The target is a SUKH-4 immunity protein from Streptosporangiaceae.

Target sequence: MSPPDIAHHRGLVARWMRDPACVTWCSALDVAQAARCFGADPGAGVPMTFTDAEFEHYDEGRECVVIGSLDGWTLAIEPNGGEARSSGVLAALSRGGRALSLYWNGPVHVELNYAVQGRFVAEVPRSPVADWPAAIRDVVAPHLSGMTFPPDDRWRTDAFTLAARLSGTQLTDRWLETEHLRFVI

Starting minibinder sequence: SSEEEDAEILALATRLIEQDTEEGFKEVFAIVKALRAAGEKEIAAKVFHLLLDGVQRSRYRKRQQ

Predicted structure:
Amino acid sequence: MSPPDIAHHRGLVARWMRDPACVTWCSALDVAQAARCFGADPGAGVPMTFTDAEFEHYDEGRECVVIGSLDGWTLAIEPNGGEARSSGVLAALSRGGRALSLYWNGPVHVELNYAVQGRFVAEVPRSPVADWPAAIRDVVAPHLSGMTFPPDDRWRTDAFTLAARLSGTQLTDRWLETEHLRFVI
Amino acid sequence: SSEEEDAEILALATRLIEQDTEEGFKEVFAIVKALRAAGEKEIAAKVFHLLLDGVQRSRYRKRQQ
């Protein structure tokens, strides 16, 4: 039987995370500060759910990020986007703390990115943990219990679980059903 | 009202998605737009999620072939 947090994230990914997206956890920036790192006007946020932002992308071609508070961190989700894959963007998001982004486009193109104190540390494509750069392996080692990062779509579930353990947060259906601030980028 | 109507809409969307065609997917997206325009946000979100799931399953099936 999977650990409860792995099971939680498996269900969450199945219900919400089918389309491409980039999810970013920021430890030290607030919503307005994170919006600036994405190149957005922090005063131009519009209340919107993740699903409505996804719909806008399909209906209007809108490039955006949805940003809200999650358990003392700031969470950003880019529907069909990937700005926080950029080493410069993620490094800026890590100012004063840490930032971790998880990007996917289909089952194979999955990557986890990590930055600390304004410095990009590592990019990890879908691969076994033994192949990860030492800098991120040392950070994640205490958090790997029950995760194998297998060479299939469960790699992404393990990555979501890892992000949750590293940040001490838990993304939920309720958070995803709640309006947060959507910023055009 | 809406429980039976929602079930019919979901059944229609499922049938269109199972065709696995661009036209079927476009028809489902049109249903989502119509539901949103009518203020039926809960069922619109459900149909939209079915569509996204179907599109991704279609991509996976095509890669397996």
């Amino acid at each position: 039987m999977s650990p409860p947090d792995i099971a939680h994230h498996r269900g969450l990914v199945a219900r919400w995370m089918r389309d491409p997206a980039c999810v970013t956890w920021c430890s030290a920036l607030d919503v307005a500060q994170a919006a600036r790192c994405f190149g957005a006007d922090p005063g131009a946020g519009v209340p919107m759910t993740f699903t409505d932002a996804e719909f806008e992308h399909y209906d209007e071609g809108r490039e955006c990020v949805v940003i809200g508070s999650l358990d003392g961190w700031t969470l950003a989700i880019e529907p069909n986007g990937g700005e926080a894959r950029s080493s410069g963007v993620l490094a800026a998001l890590s100012r004063g703390g840490r930032a971790l982004s998880l990007y996917w486009n289909g089952p194979v193109h999955v990557e986890l990115n990590y930055a600390v104190q304004g410095r990009f540390v590592a990019e990890v494509p879908r691969s076994p943990v033994a192949d990860w750069p030492a800098a991120i392996r040392d950070v994640v080692a205490p958090h790997l219990s029950g995760m194998t990062f297998p060479p299939d779509d469960r790699w992404r579930t393990d990555a979501f679980t890892l992000a949750a353990r590293l940040s001490g947060t838990q993304l939920t259906d309720r958070w995803l059903e709640t309006e947060h601030l959507r910023f055009v980028i | 009202s809406s429980e039976e109507e929602d079930a019919e809409i979901l059944a229609l969307a499922t049938r269109l998605i199972e065709q696995d065609t661009e036209e079927g997917f476009k028809e489902v997206f049109a249903i989502v737009k119509a539901l949103r325009a009518a203020g039926e946000k809960e069922i619109a979100a459900k149909v939209f999620h079915l569509l996204l799931d179907g599109v991704q399953r279609s991509r996976y099936r095509k890669r397996q072939q």

All structures here are computed, so every effect on binding is a prediction rather than a measurement.

## Mutant 1

What happens when the starting binder takes two swaps, Phe29→Glu in helix 2 and Phe48→Leu in helix 3?

Result: The pair is predicted to weaken binding. Phe29 lies against the target's Phe55, Tyr58 and Asp59, and Phe48 against its Thr51, Glu54, Phe55 and Tyr58. The mutant docks differently, with both new side chains packing only against Phe55 and Glu29 near the similarly negative Asp59. Lost packing and repulsion may both contribute. The starting design remains the current lead.

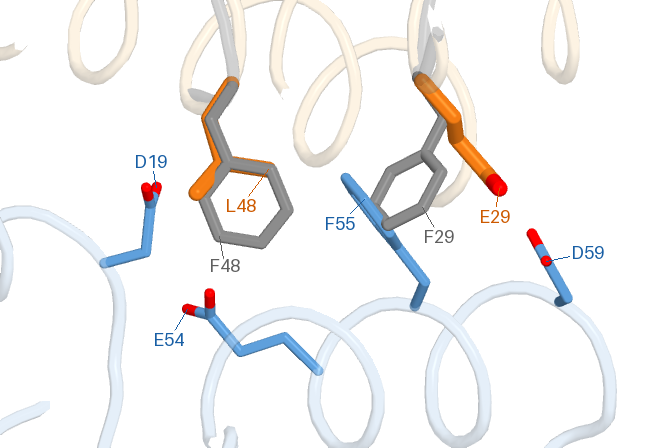
Phe29→Glu and Phe48→Leu, with the old binder laid onto the new pose, old side chains in gray, new ones in orange, and target Asp19, Glu54, Phe55 and Asp59 in blue. Throughout, dashed lines are the polar contacts of just the one model drawn; a bond that most other predictions lack is treated as absent in the text.

## Mutant 2

How does the binder respond to Leu52→Trp in helix 3?

Result: Predicted binding weakens sharply, and the swap is dropped. Leu52 rests against the target's Asp19 and Tyr58, whereas the mutant cannot be placed reliably on the target. Tryptophan's double ring may be too large for this space.

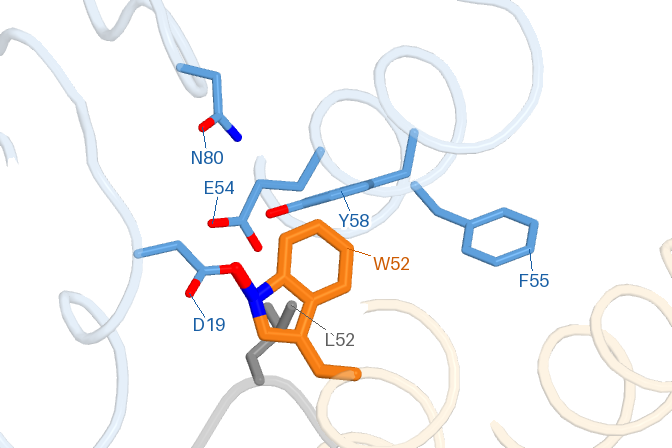
Leu52→Trp, with target Asp19, Glu54, Phe55, Tyr58 and Asn80.

## Mutant 3

What does Ser1→Met do at the binder's N-terminus?

Result: It is predicted to leave binding about the same. Neither side chain makes lasting contact with the target from this loop, which probably explains the indifference. The current lead keeps Ser1.

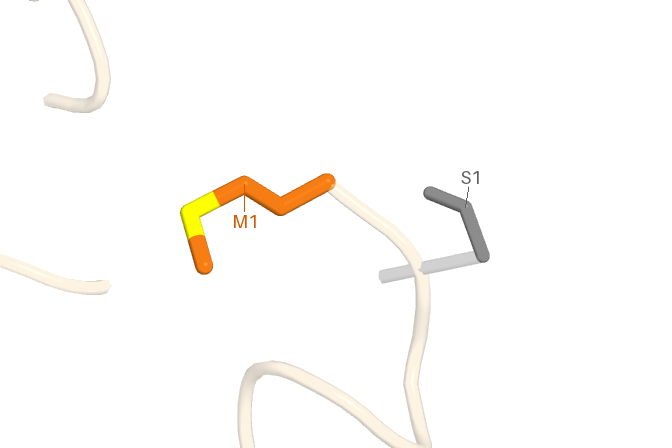
Ser1→Met, with the old binder laid onto the new pose and no target residue near enough to draw.

## Mutant 4

What follows from combining Phe29→Ile in helix 2 with Ala45→Gln in helix 3?

Result: Together they are predicted to strengthen binding, and both enter the current lead. Ile29 retains the packing against the target's Phe55 and Tyr58 but no longer reaches Asp59. Position 45 trades a glancing contact with target Thr51 for one with Trp16.

Elsewhere, the binder's Lys33 and Arg36 settle against target Asp59 and Asp52, respectively, while its Lys41 loses a salt bridge to Asp52. Binder His49 leaves target Trp16 and Thr51 to hydrogen-bond with Arg18. The helices may sit better overall, but neither swap can be credited alone.

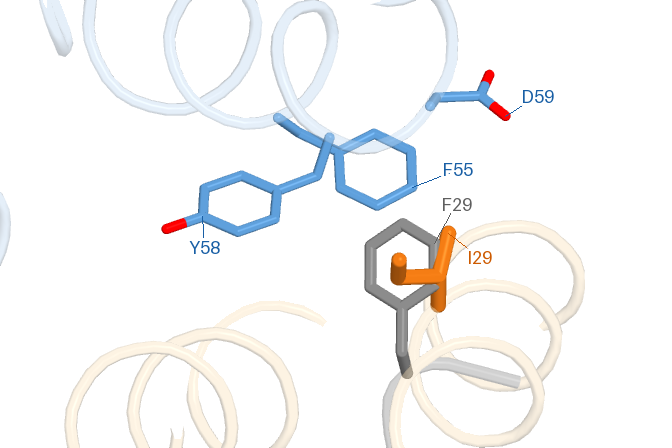
Phe29→Ile, with target Phe55, Tyr58 and Asp59.

## Mutant 5

How does His49→Phe, in helix 3, compare with the current lead?

Result: Predicted binding strengthens, so this mutant becomes the current lead. His49 leans on the target's Arg18 and hydrogen-bonds to it. Phe49 gives up that bond but packs against both Arg18 and Trp16. A nonpolar ring spanning the two residues seems to be worth more than the polar contact.

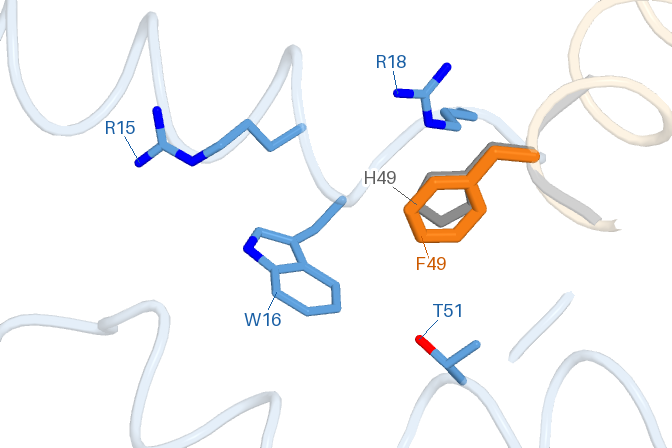
His49→Phe, with target Arg15, Trp16, Arg18 and Thr51.

## Mutant 6

What is the effect of Tyr60→Asp, late in helix 3?

Result: The swap is predicted to weaken binding greatly and is not kept. Neither residue holds a steady contact with the target. Nearby, binder Gln56 loses its hydrogen bond to target Asp19, while binder Arg59 gains a salt bridge to it. The effect may be indirect, and these contacts do not readily explain its size.

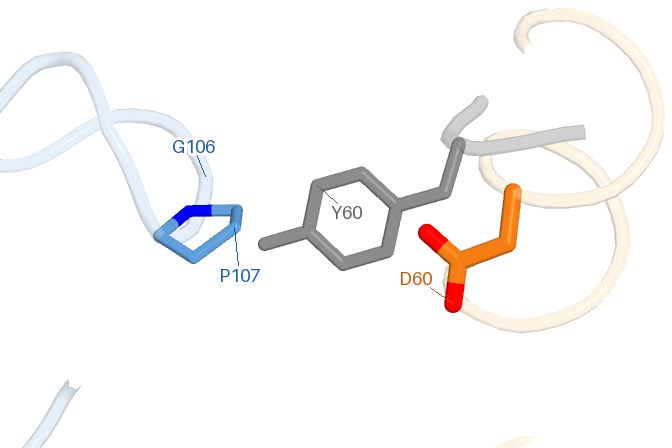
Tyr60→Asp, with target Gly106 and Pro107.

## Mutant 7

How does the design fare with Gln56→Glu in helix 3?

Result: Binding is predicted to weaken, so Gln56 stays. Its neutral amide hydrogen-bonds to the target's Asp19, whereas glutamate puts one negative charge beside another. Binder Arg59 picks up a salt bridge to Asp19 and contact with target Pro20, apparently too little to offset the lost bond and the repulsion.

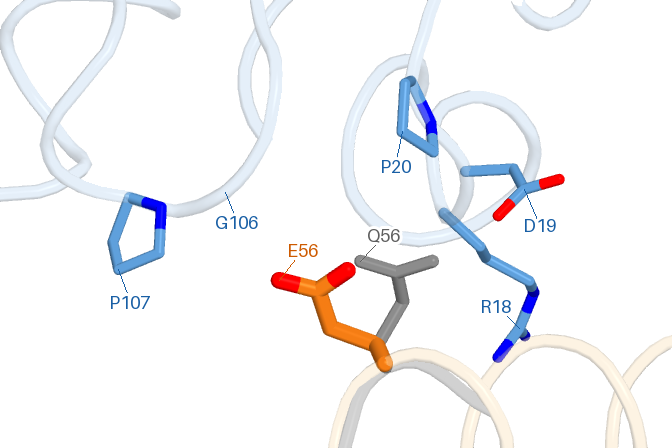
Gln56→Glu, with target Arg18, Asp19, Pro20, Gly106 and Pro107.

## Mutant 8

What does Phe49→Asn do in helix 3?

Result: This swap is predicted to weaken binding, and the current lead is unchanged. Asn49 contacts the target's Arg18 and hydrogen-bonds to it, much as histidine does, but lacks phenylalanine's packing against Trp16. Reaching Trp16 again appears to matter more than the hydrogen bond.

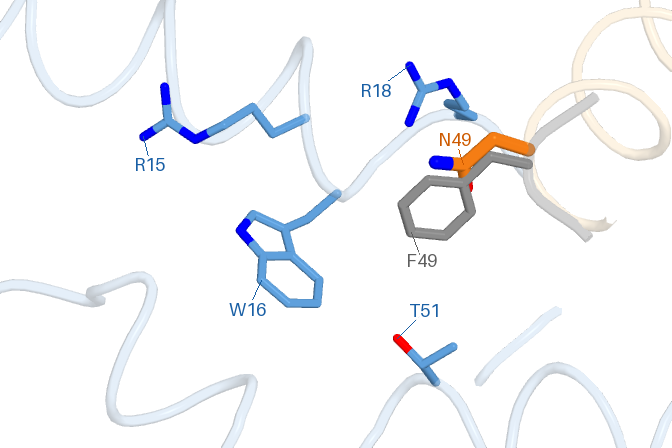
Phe49→Asn, with target Arg15, Trp16, Arg18 and Thr51.

## Mutant 9

What happens with Val32→Trp in helix 2?

Result: Modelled binding weakens markedly, and valine is retained. Val32 sits against the target's Phe55, but with tryptophan no dependable binding arrangement emerges. The much larger side chain probably crowds a place where the two proteins approach closely.

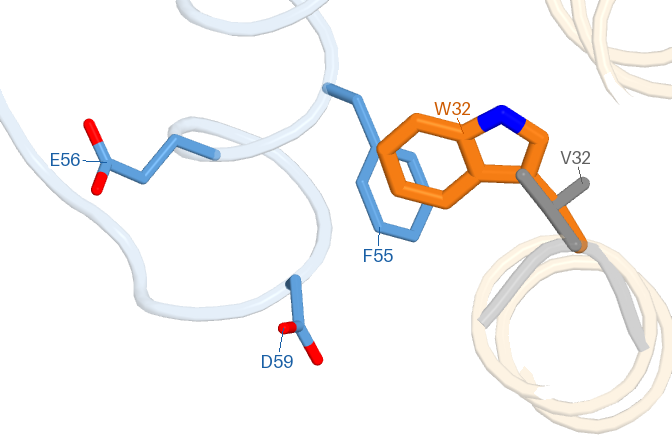
Val32→Trp, with the mutant laid onto the earlier design's pose beside target Phe55, Glu56 and Asp59.

## Mutant 10

How do Ile29→Phe in helix 2 and Phe49→Gln in helix 3 act together?

Result: They are predicted to weaken binding severely, and neither is carried forward. In the current lead, Ile29 meets the target's Phe55 and Tyr58, and Phe49 meets its Trp16 and Arg18. The mutant's placement is too uncertain to assign contacts. Disturbing both patches at once may be the cause, though each swap's share is unknown.

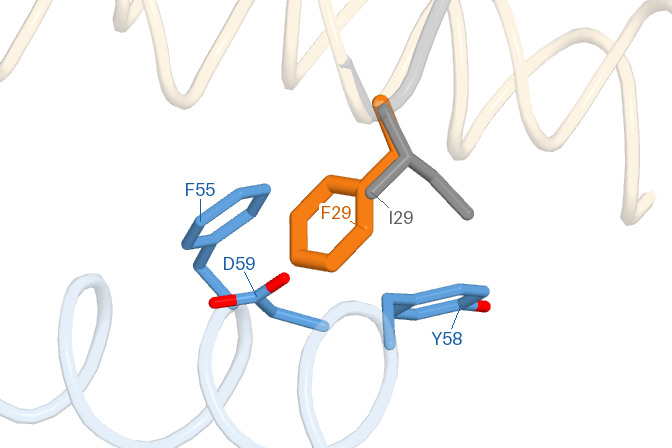
Ile29→Phe, with the mutant laid onto the earlier design's pose beside target Phe55, Tyr58 and Asp59.

## Mutant 11

What comes of Phe48→Arg in helix 3?

Result: Much weaker binding is predicted, so Phe48 remains. Its ring lies against the target's Thr51, Glu54, Phe55 and Tyr58. Arginine still touches Thr51 and Phe55, forms a salt bridge with Glu54 and hydrogen-bonds to the backbone of target Arg15 and Trp16, but loses Tyr58.

The binder also shifts. Its Lys26 gains a salt bridge to target Asp59 and its Arg36 a hydrogen bond to Thr51, while its Ile29 slips off Tyr58 and its Lys33 stops packing against Phe55 and Asp59. The new polar links seem a poor substitute for the lost packing.

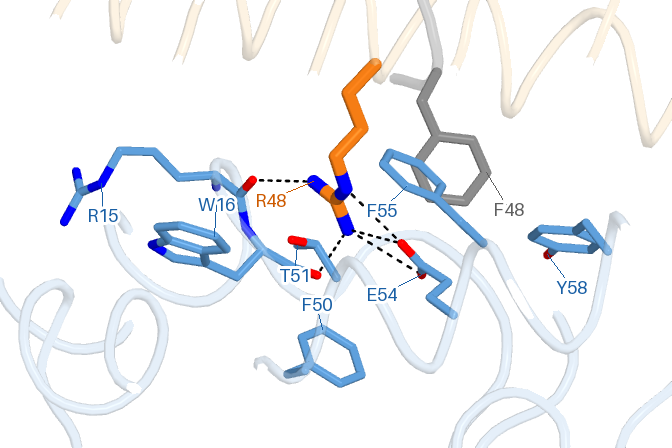
Phe48→Arg, with target Arg15, Trp16, Thr51, Glu54, Phe55 and Tyr58.

## Mutant 12

How does the binder respond to Gln56→Met in helix 3?

Result: The swap is predicted to weaken binding greatly and is discarded. Methionine only grazes the target's Arg18, Asp19 and Pro20, and cannot supply glutamine's hydrogen bond to Asp19. Taken with the glutamate mutant, this suggests that position 56 needs a hydrogen-bond donor.

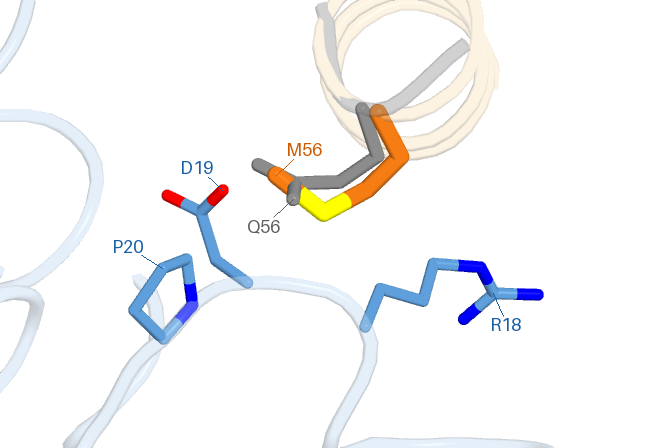
Gln56→Met, with target Arg18, Asp19 and Pro20.

## Mutant 13

What is the effect of Tyr60→Arg in helix 3?

Result: Predicted binding weakens, though less than with aspartate, and Tyr60 stays. Neither tyrosine nor arginine consistently touches the target, so the contacts offer no explanation. Tyrosine might support the binder's own structure in a way that neither charged residue does.

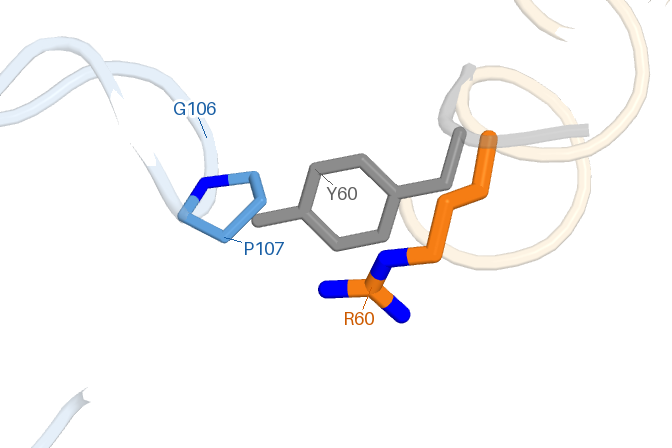
Tyr60→Arg, with target Gly106 and Pro107.

## Mutant 14

How does Val32→Thr, in helix 2, compare with the current lead?

Result: Binding is predicted to be essentially unchanged, and the current lead keeps valine. Both residues rest against the target's Phe55. Threonine shares valine's small, branched shape while tryptophan does not, so size seems to count for more here than a strictly nonpolar surface.

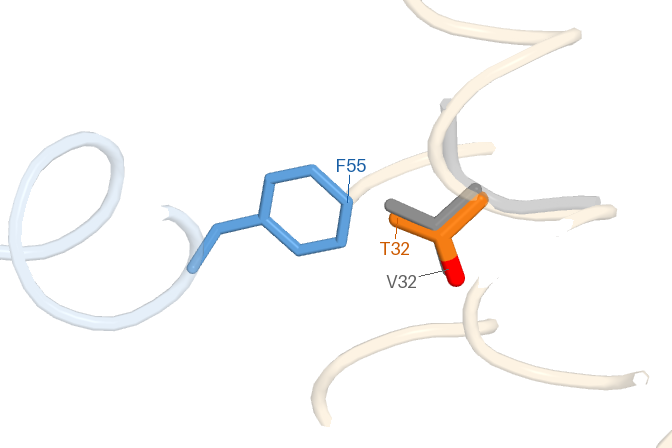
Val32→Thr, with target Phe55.

## Mutant 15

What happens when Ile29→Met in helix 2 accompanies Gln45→Val in helix 3?

Result: The combination is predicted to weaken binding and is set aside. Met29 keeps isoleucine's contacts with the target's Phe55 and Tyr58 and adds Asp59, while Val45 loses glutamine's faint contacts with target Trp16 and Thr51. Binder Asp53 and Gln56 gain packing against target Arg18 and Asp19, respectively, but binder Arg36 no longer packs against target Asp52. Methionine's flexibility or the loss of glutamine could be responsible.

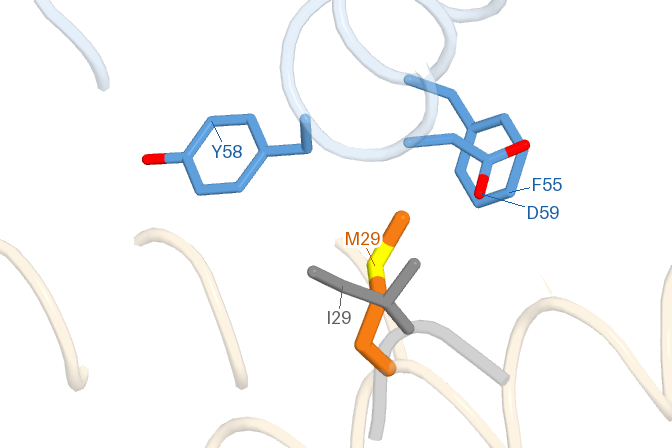
Ile29→Met, with target Phe55, Tyr58 and Asp59.

## What this target wants

The best design overall is mutant 5, which carries Phe29→Ile, Ala45→Gln and His49→Phe. It is predicted to bind far more strongly than the starting design, and its interface is modelled with confidence.

Final sequence: SSEEEDAEILALATRLIEQDTEEGFKEVIAIVKALRAAGEKEIAQKVFFLLLDGVQRSRYRKRQQ

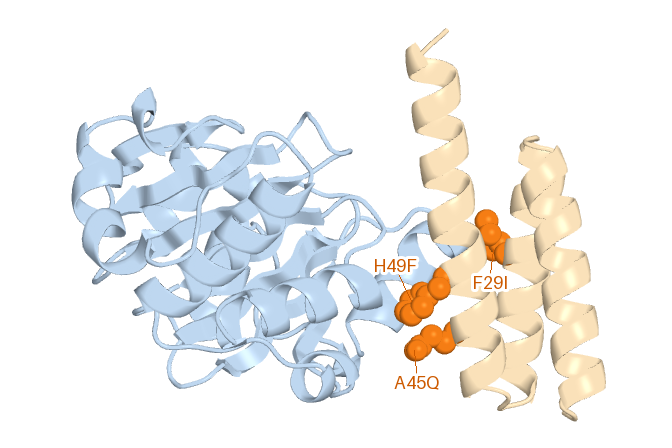
The whole final complex, with the target in pale blue, the binder in pale orange and side chains that differ from the start as orange spheres.

The predictions favor a nonpolar core over the target's Phe55 and Tyr58. The binder supplies it with phenylalanine at 48, leucine at 52, a small branched residue at 32 and isoleucine at 29, whose benefit is seen only together with Gln45. Beside this core, they favor phenylalanine at 49, spanning the target's Trp16 and Arg18.

Around the edge, the favored design has a hydrogen-bond donor, Gln56, facing target Asp19. Its Lys33, Arg36 and Asp53 form salt bridges with the target's Asp59, Asp52 and Arg18, respectively, although no swap tests them directly.

The predictions argue against tryptophan at binder positions 32 or 52, arginine at 48, polar residues at 49, and glutamate or methionine at 56. They also favor keeping Tyr60 over a charged replacement, even though it has no steady partner on the target.